# Substitutions at a nanobody interface with a polymerase beta-like domain

A lysine near the end of a target helix lies against a cluster of aromatic side chains on the starting nanobody. The target is a DNA polymerase beta-like N-terminal domain-containing protein from a Candidatus Staskawiczbacteria bacterium, and the sequence may cover just one domain. All structures and effects on binding described here come from computation, not from experiment.

Target: MLNKKIVKILYGIEELLKIKGVPFKPSAYHKAALSLENLEQDVSFIYEKDGLKGLEKISGVGKSIAKKIEEYMKKGRINYYEN

Starting nanobody: EVQLVESGGGLVQAGGSLRLSCAASGFTFSPIAMYWYRQAPGKEREWVAAIMRSGSAYYADSVKGRFTISRDNSKNTVYLQMNSLKPEDTAVYYCNVLARVTRTDAEHYWGQGTQVTVSS

The predicted pose of the binder on its target:
């Protein structure tokens, strides 16, 4: 399932944010990663069916993280340099 | 072993067209998504287009309306039809494939690239 690939990316972003000393955001990425690890549905199918709104229904996935998942689906990578 | 082979690059005048191909082989599972990227001299590699296994396609703003991505699942091949080419489209074009390695893991694979040169 693609979910594990995205989970690895979210944990990677969490770790990078911790290294940079960014407050608060690392825990949001941690929560989202845990939720995706436990999700039975393939996140790519959720996105292809319901877009960002479908992703935001996933526990722990808010607008910002949903847009990161969308970016990954569209581009095959997440550009960390976004604000 | 996974292999990606890009072809179809070349020299073309502005306003012209090229069709790029990327033949993918060695996958155990069908690719999840296929992408085109490009890198101009002295610039970072930039995303150009994507196509999902469903056939849904996405494009960078700079190429919308001029480029069309498509895939032939019977050949595991992705195409990029490039029309109305501009000198700014000059770059090495890379295909990238997101595919499962195992039942639980997926990876990205890169081709070696094909040169596109658009002269004014």
């Amino acid at each position: 399932m693609l979910n594990k690939k995205i989970v690895k990316i979210l944990y990677g972003i969490e770790e990078l944010l911790k290294i940079k000393g960014v407050p608060f955001k690392p825990s949001a990425y941690h929560k989202a990663a845990l939720s995706l690890e436990n999700l039975e549905q393939d996140v790519s199918f959720i996105y292809e069916k319901d877009g960002l709104k479908g992703l935001e229904k996933i526990s722990g996935v808010g607008k910002s993280i949903a847009k990161k998942i969308e970016e990954y689906m569209k581009k095959g990578r997440i550009n960390y340099y976004e604000n | 072993e996974v292999q990606l082979v890009e072809s179809g690059g070349g020299l073309v005048q502005a306003g012209g067209s090229l069709r790029l191909s990327c033949a993918a082989s060695g996958f155990t599972f069908s690719p999840i998504a296929m992408y085109w990227y490009r890198q101009a001299p002295g610039k970072e590699r930039e995303w150009v287009a994507a196509i999902m296994r469903s056939g849904s396609a996405y494009y960078a703003d700079s190429v919308k309306g001029r480029f069309t991505i498509s895939r032939d699942n019977s050949k595991n091949t992705v195409y990029l039809q490039m029309n109305s080419l501009k000198p700014e489209d000059t770059a090495v074009y890379y295909c990238n494939v997101l595919a499962r390695v195992t039942r639980t893991d997926a990876e990205h694979y890169w081709g070696q690239g094909t040169q596109v040169t658009v002269s004014s």

Numbering runs sequentially along each chain and follows no antibody scheme. The lysine is the target's K74, contacted by binder Y35, W47 and Y58. Nearby, CDR2 meets target S44, F45 and E48, while CDR3 reaches the target's N-terminus and Y72. Each variant is compared with the parent sequence, meaning the best design so far.

## 1. S54N, V101T and T104D

Binder S54, in CDR2, hydrogen bonds to target E48. In CDR3, V101 has no steady contact and T104 packs against target K4.

Predicted affinity is higher, and all three substitutions enter the parent sequence. N54 rests against E48, T101 stays clear of the target, and D104 only grazes target M1. An acidic residue may suit the lysine-rich N-terminus, but no single substitution can be credited.

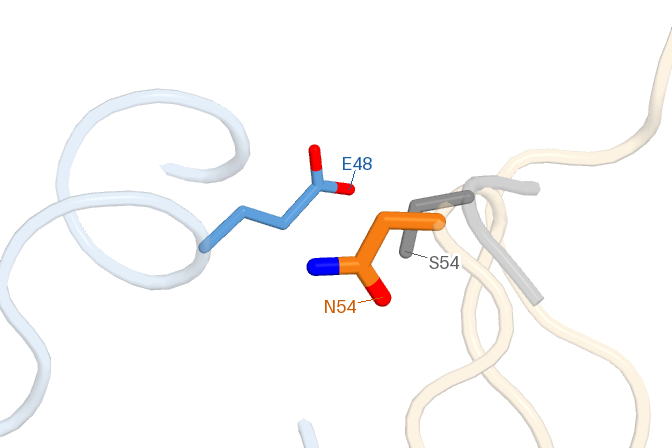
S54N beside target E48, with the old side chain in gray, the new one in orange and target residues in blue. Dashes in these pictures mark polar contacts in a single prediction; the discussion ignores those that don't recur across predictions.

## 2. I32P

Binder I32, in CDR1, lies against target L2 in the starting design but only brushes target S44 in the current parent.

The predicted effect is negative, so isoleucine stays. Proline makes faint contact with target S44 and E48, which explains little. Its ring may constrain the loop unfavorably.

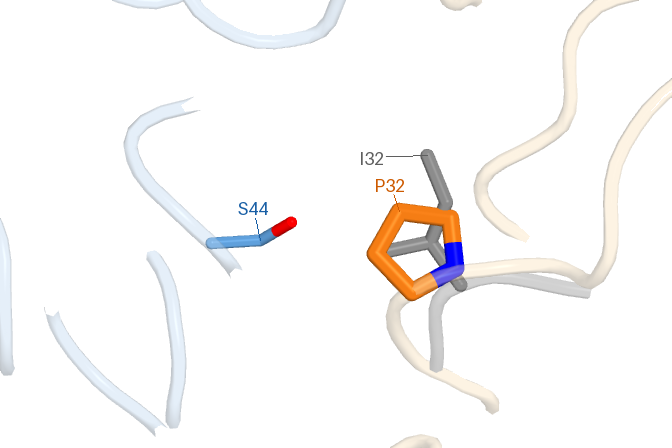
I32P near target S44.

## 3. R53Y, L98E and H108M

Binder R53, in CDR2, hydrogen bonds to target S44, packs on F45 and E48, and forms a salt bridge with E48. In CDR3, L98 contacts target L2, while H108 lies against target Y72 and G76, hydrogen bonding to Y72 and the G76 backbone.

Predicted affinity is far lower, and the parent is kept. No reliable pose emerges. Lost polar bonds and a charge beside a leucine are plausible causes that this variant cannot separate.

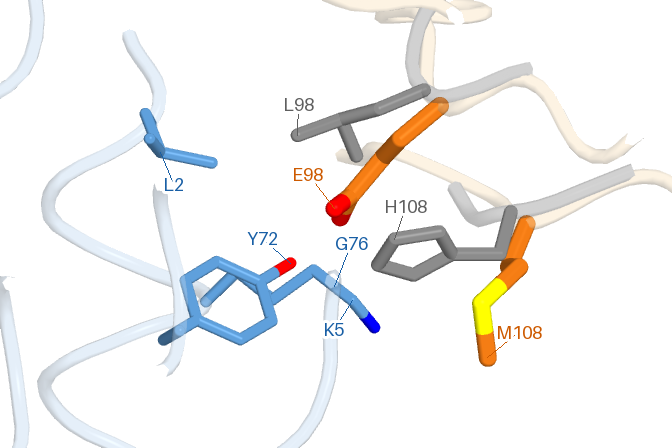
H108M and L98E laid onto the parent's pose, with target L2, K5, Y72 and G76.

## 4. Y58E

The ring of binder Y58, in CDR2, lies against target K74.

Glutamate is expected to hurt badly and is not adopted. The complex can no longer be modelled with confidence. Although an acid beside a lysine looks attractive, much of a lysine side chain is hydrocarbon, and a ring probably covers that stretch better.

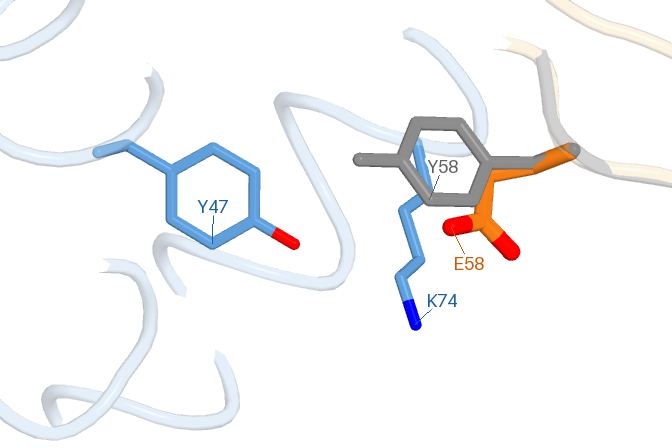
Y58E laid onto the parent's pose, with target Y47 and K74.

## 5. T102S

Binder T102, in CDR3, has no lasting contact with the target.

Here the predicted effect is positive, and S102 joins the parent sequence. Serine makes no steady contact either, so the contacts do not explain the gain. Removing the branch might help the loop settle.

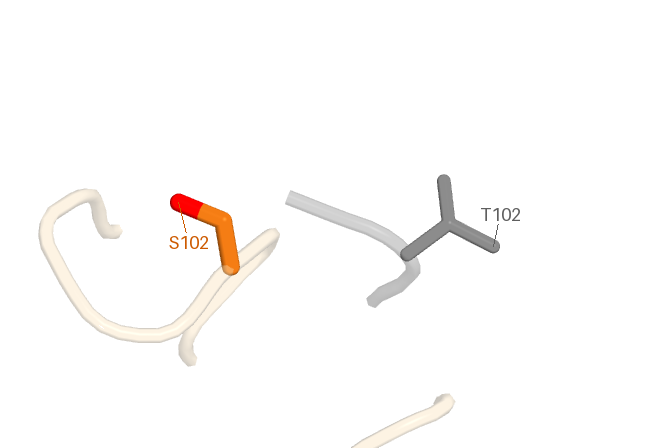
T102S, with the previous binder laid onto the new pose and no target residue close enough to draw.

## 6. H108R

Binder H108 packs on target Y72 and G76, with hydrogen bonds to Y72 and the G76 backbone.

With arginine, predicted affinity is much lower, and histidine is retained. The variant has no dependable pose. A compact ring probably combines packing and hydrogen bonding in a way that a long, flexible chain cannot, and positive charge may be unwelcome near target K5.

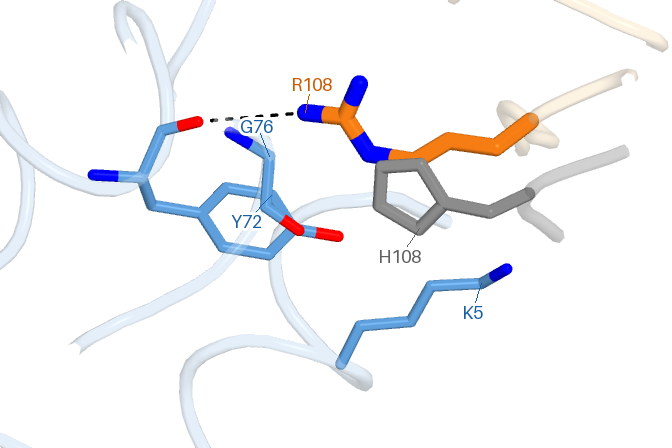
H108R with target K5, Y72 and G76.

## 7. D104I

Binder D104 makes only light contact with target M1 and K4.

The predicted effect is strongly negative, so aspartate remains. Isoleucine grazes the same residues, leaving the drop unexplained by contacts. This position may prefer a polar side chain, particularly an acid near the positive charges of K4 and the N-terminus.

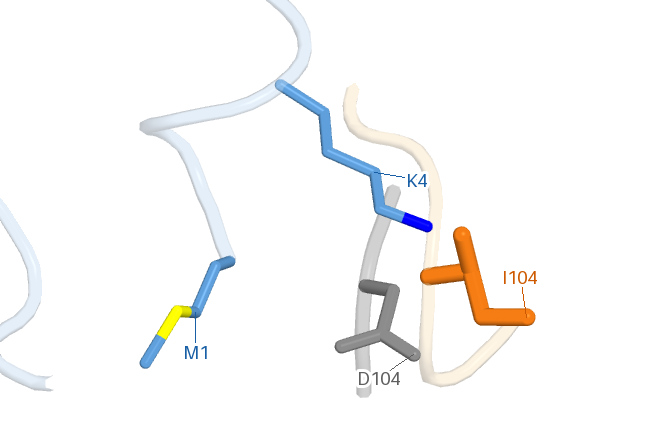
D104I beside target M1 and K4.

## 8. R100M

Binder R100, in CDR3, scarcely reaches target M1.

Methionine is expected to help, and it is carried forward. M100 packs against M1, turning a marginal touch into a nonpolar contact. Shedding a positive charge near the target's basic N-terminus may also contribute.

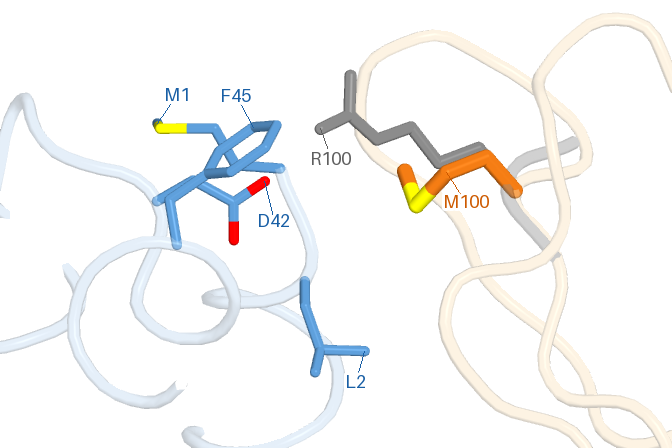
R100M with target M1, L2, D42 and F45.

## 9. I32N, Y35H and E107D

In CDR1, binder I32 now packs on target L2, while Y35 hydrogen bonds to the target's M73 backbone and lies along K74, K75 and G76. Binder E107, in CDR3, forms a salt bridge with target K5.

Together these give far lower predicted affinity, and none is kept. The binder's placement becomes uncertain. Asparagine is less hydrophobic, and histidine and aspartate have shorter reach than the residues they replace, so any of them could be responsible.

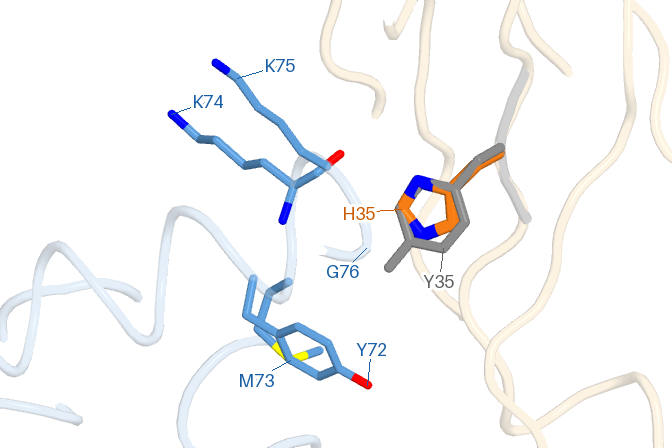
Y35H laid onto the parent's pose, with target Y72 through G76.

## 10. R53N

Binder R53 spans target S44, F45 and E48, combining a hydrogen bond, packing and a salt bridge.

Asparagine is expected to hurt, and the parent stands. N53 keeps only a backbone hydrogen bond with E48. Binder M52 gains contact with target E48, and M100 with target L2, but these apparently cannot replace arginine's reach and charge.

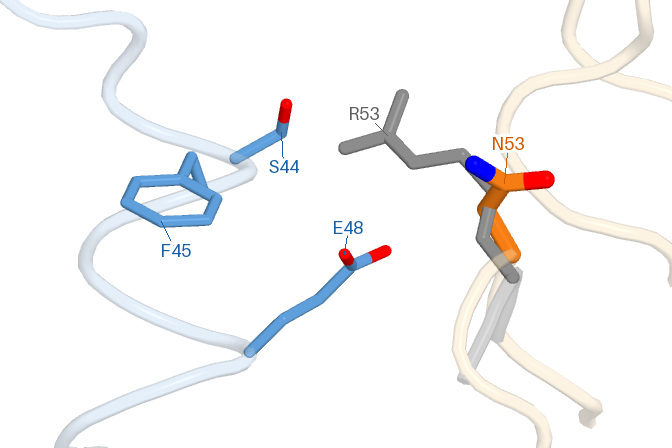
R53N with target S44, F45 and E48.

## 11. R53G, Y58K and L98R

Binder R53 engages target S44, F45 and E48, Y58 covers target K74, and L98 sits against target L2 and Y72.

The predicted effect is severely negative, and the parent is unchanged. No trustworthy pose is found. Glycine removes the salt bridge, lysine faces another lysine, and arginine brings charge into a nonpolar patch. Each could plausibly share the blame.

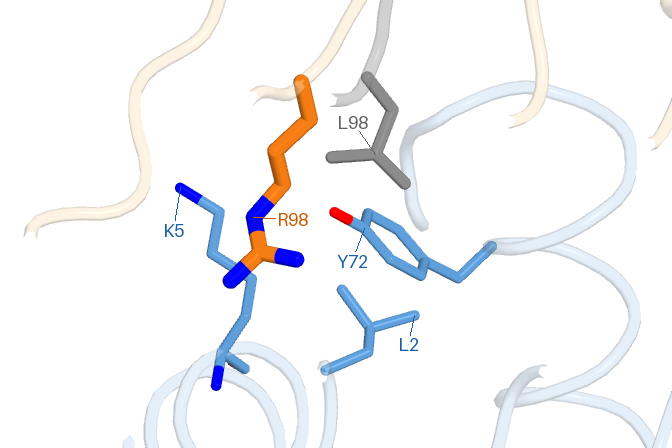
L98R laid onto the parent's pose, with target L2, K5 and Y72.

## 12. Y35W

Binder Y35 hydrogen bonds to the target's M73 backbone and packs along K74, K75 and G76.

Predicted affinity is lower with tryptophan, so tyrosine stays. W35 preserves the packing and hydrogen bonds to the backbones of both M73 and K74. The contacts therefore do not account for the loss, though the larger ring may fit less comfortably.

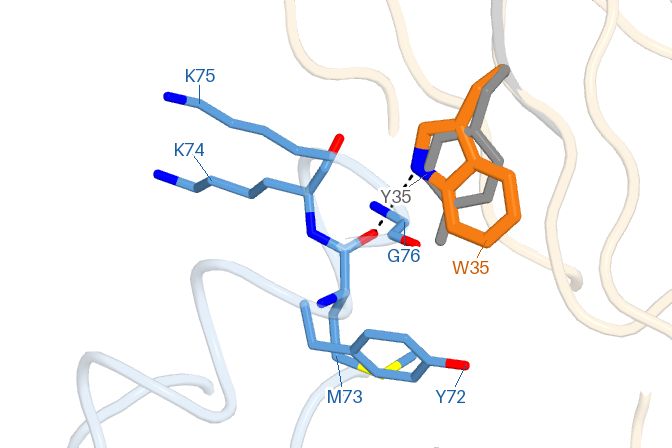
Y35W with target Y72 through G76.

## 13. R53M

Binder R53 pairs its charge with target E48, hydrogen bonds to S44 and leans on F45.

This substitution also has a negative predicted effect and is set aside. M53 hardly contacts E48, although binder M52 gains packing and N54 a backbone hydrogen bond with that glutamate. Asparagine offered polarity and methionine offers length, which suggests that the position needs arginine's combination of reach, hydrogen bonding and charge.

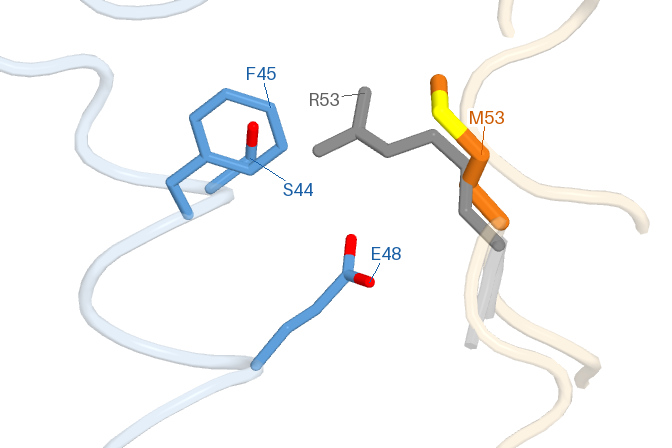
R53M with target S44, F45 and E48.

## 14. Y35F, A50R and A106I

Binder Y35 lies along target K74 to G76 and bonds to the M73 backbone. A50, in CDR2, packs on target K74, and A106, in CDR3, brushes target L2 and K5.

The combination is expected to hurt greatly, and it is dropped. It yields no confident model of the complex. Phenylalanine lacks tyrosine's hydroxyl, arginine puts bulk and positive charge beside K74, and isoleucine may crowd CDR3, but their separate effects are unknown.

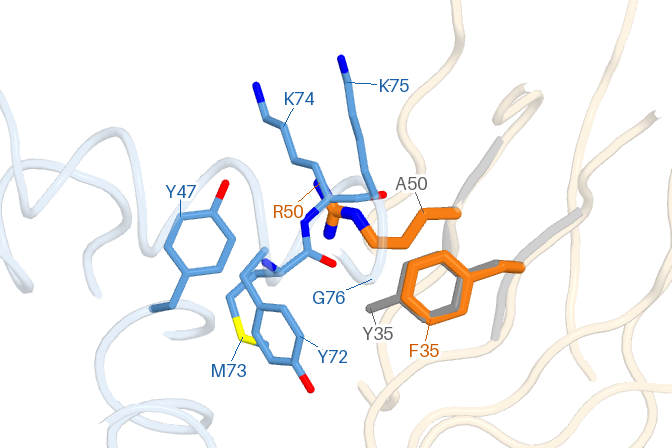
Y35F and A50R laid onto the parent's pose, with target Y47 and Y72 through G76.

## 15. R103V

Binder R103, in CDR3, forms a backbone-to-backbone hydrogen bond with target M1.

Predicted affinity is essentially unchanged, and the parent keeps arginine. Valine preserves the bond, which probably explains the tolerance. Elsewhere, binder M52 and R53 add contacts with target E48, and Y58 with target Y47, without a clear predicted benefit.

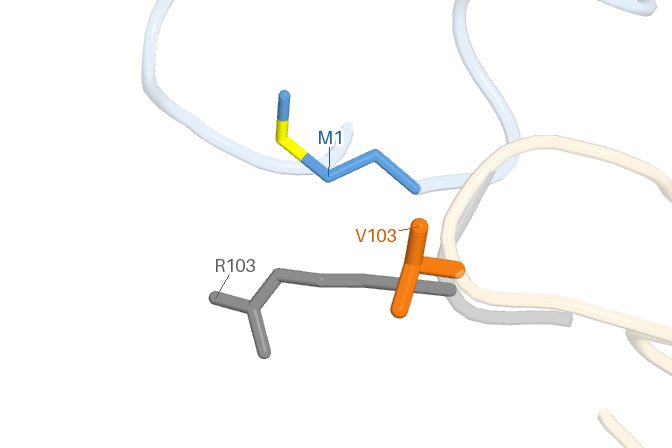
R103V beside target M1.

## 16. Y58S, L98I and D104S

Binder Y58 packs on target K74, L98 on target L2 and Y72, and D104 on target K4.

Predicted affinity is far lower, and the parent remains. The pose cannot be assigned reliably. The serines remove a ring and a charge, echoing the earlier losses at 58 and 104. Isoleucine changes the branching at 98, but its own effect is not isolated.

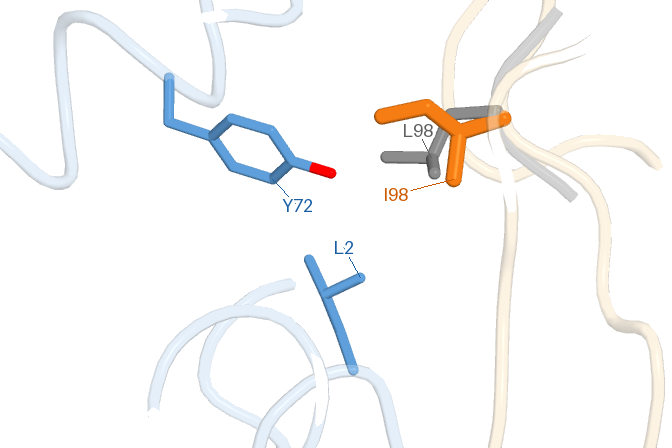
L98I laid onto the parent's pose, with target L2 and Y72.

## 17. I32F

Binder I32 rests against target L2.

Phenylalanine has a large negative predicted effect, so isoleucine is retained. No convincing pose results. Since proline also fared worse, hydrophobicity alone seems insufficient here, and isoleucine's size and shape probably matter.

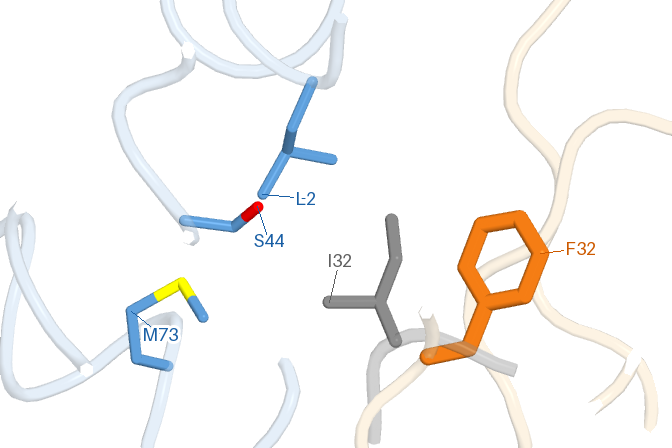
I32F laid onto the parent's pose, with target L2, S44 and M73.

## What this target wants from a binder

The best design is variant 8, which carries S54N, R100M, V101T, T102S and T104D. Its predicted affinity is far higher than that of the starting nanobody, and its interface is modelled with confidence.

Final nanobody: EVQLVESGGGLVQAGGSLRLSCAASGFTFSPIAMYWYRQAPGKEREWVAAIMRNGSAYYADSVKGRFTISRDNSKNTVYLQMNSLKPEDTAVYYCNVLAMTSRDDAEHYWGQGTQVTVSS

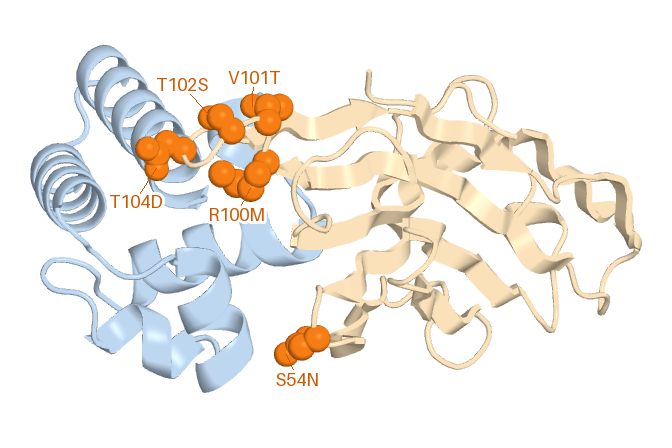
The final complex, with the target in pale blue, the binder in pale orange and side chains that differ from the start as orange spheres.

Around target K74, the predictions favor aromatic cover, with tyrosine at binder positions 35 and 58. Binder Y35, Y37 and W47 also hydrogen bond to the target backbone from M73 to K75, although the last two were never varied. The patch of target S44, F45 and E48 prefers arginine at binder 53, and target Y72 and G76 suit histidine at 108.

At the target's N-terminus, the predictions favor methionine at binder 100 against M1, isoleucine at 32 against L2, and aspartate at 104 near K4. Binder L98, against target L2 and Y72, and E107, paired with target K5, look worth keeping, though they were changed only in combinations. Position 103 binds through its backbone and tolerates valine, while serine is preferred at 102 despite making no steady contact.

The predictions argue against larger rings at binder 32 or 35, proline at 32, an uncharged residue at 53, glutamate at 58, isoleucine at 104 and arginine at 108.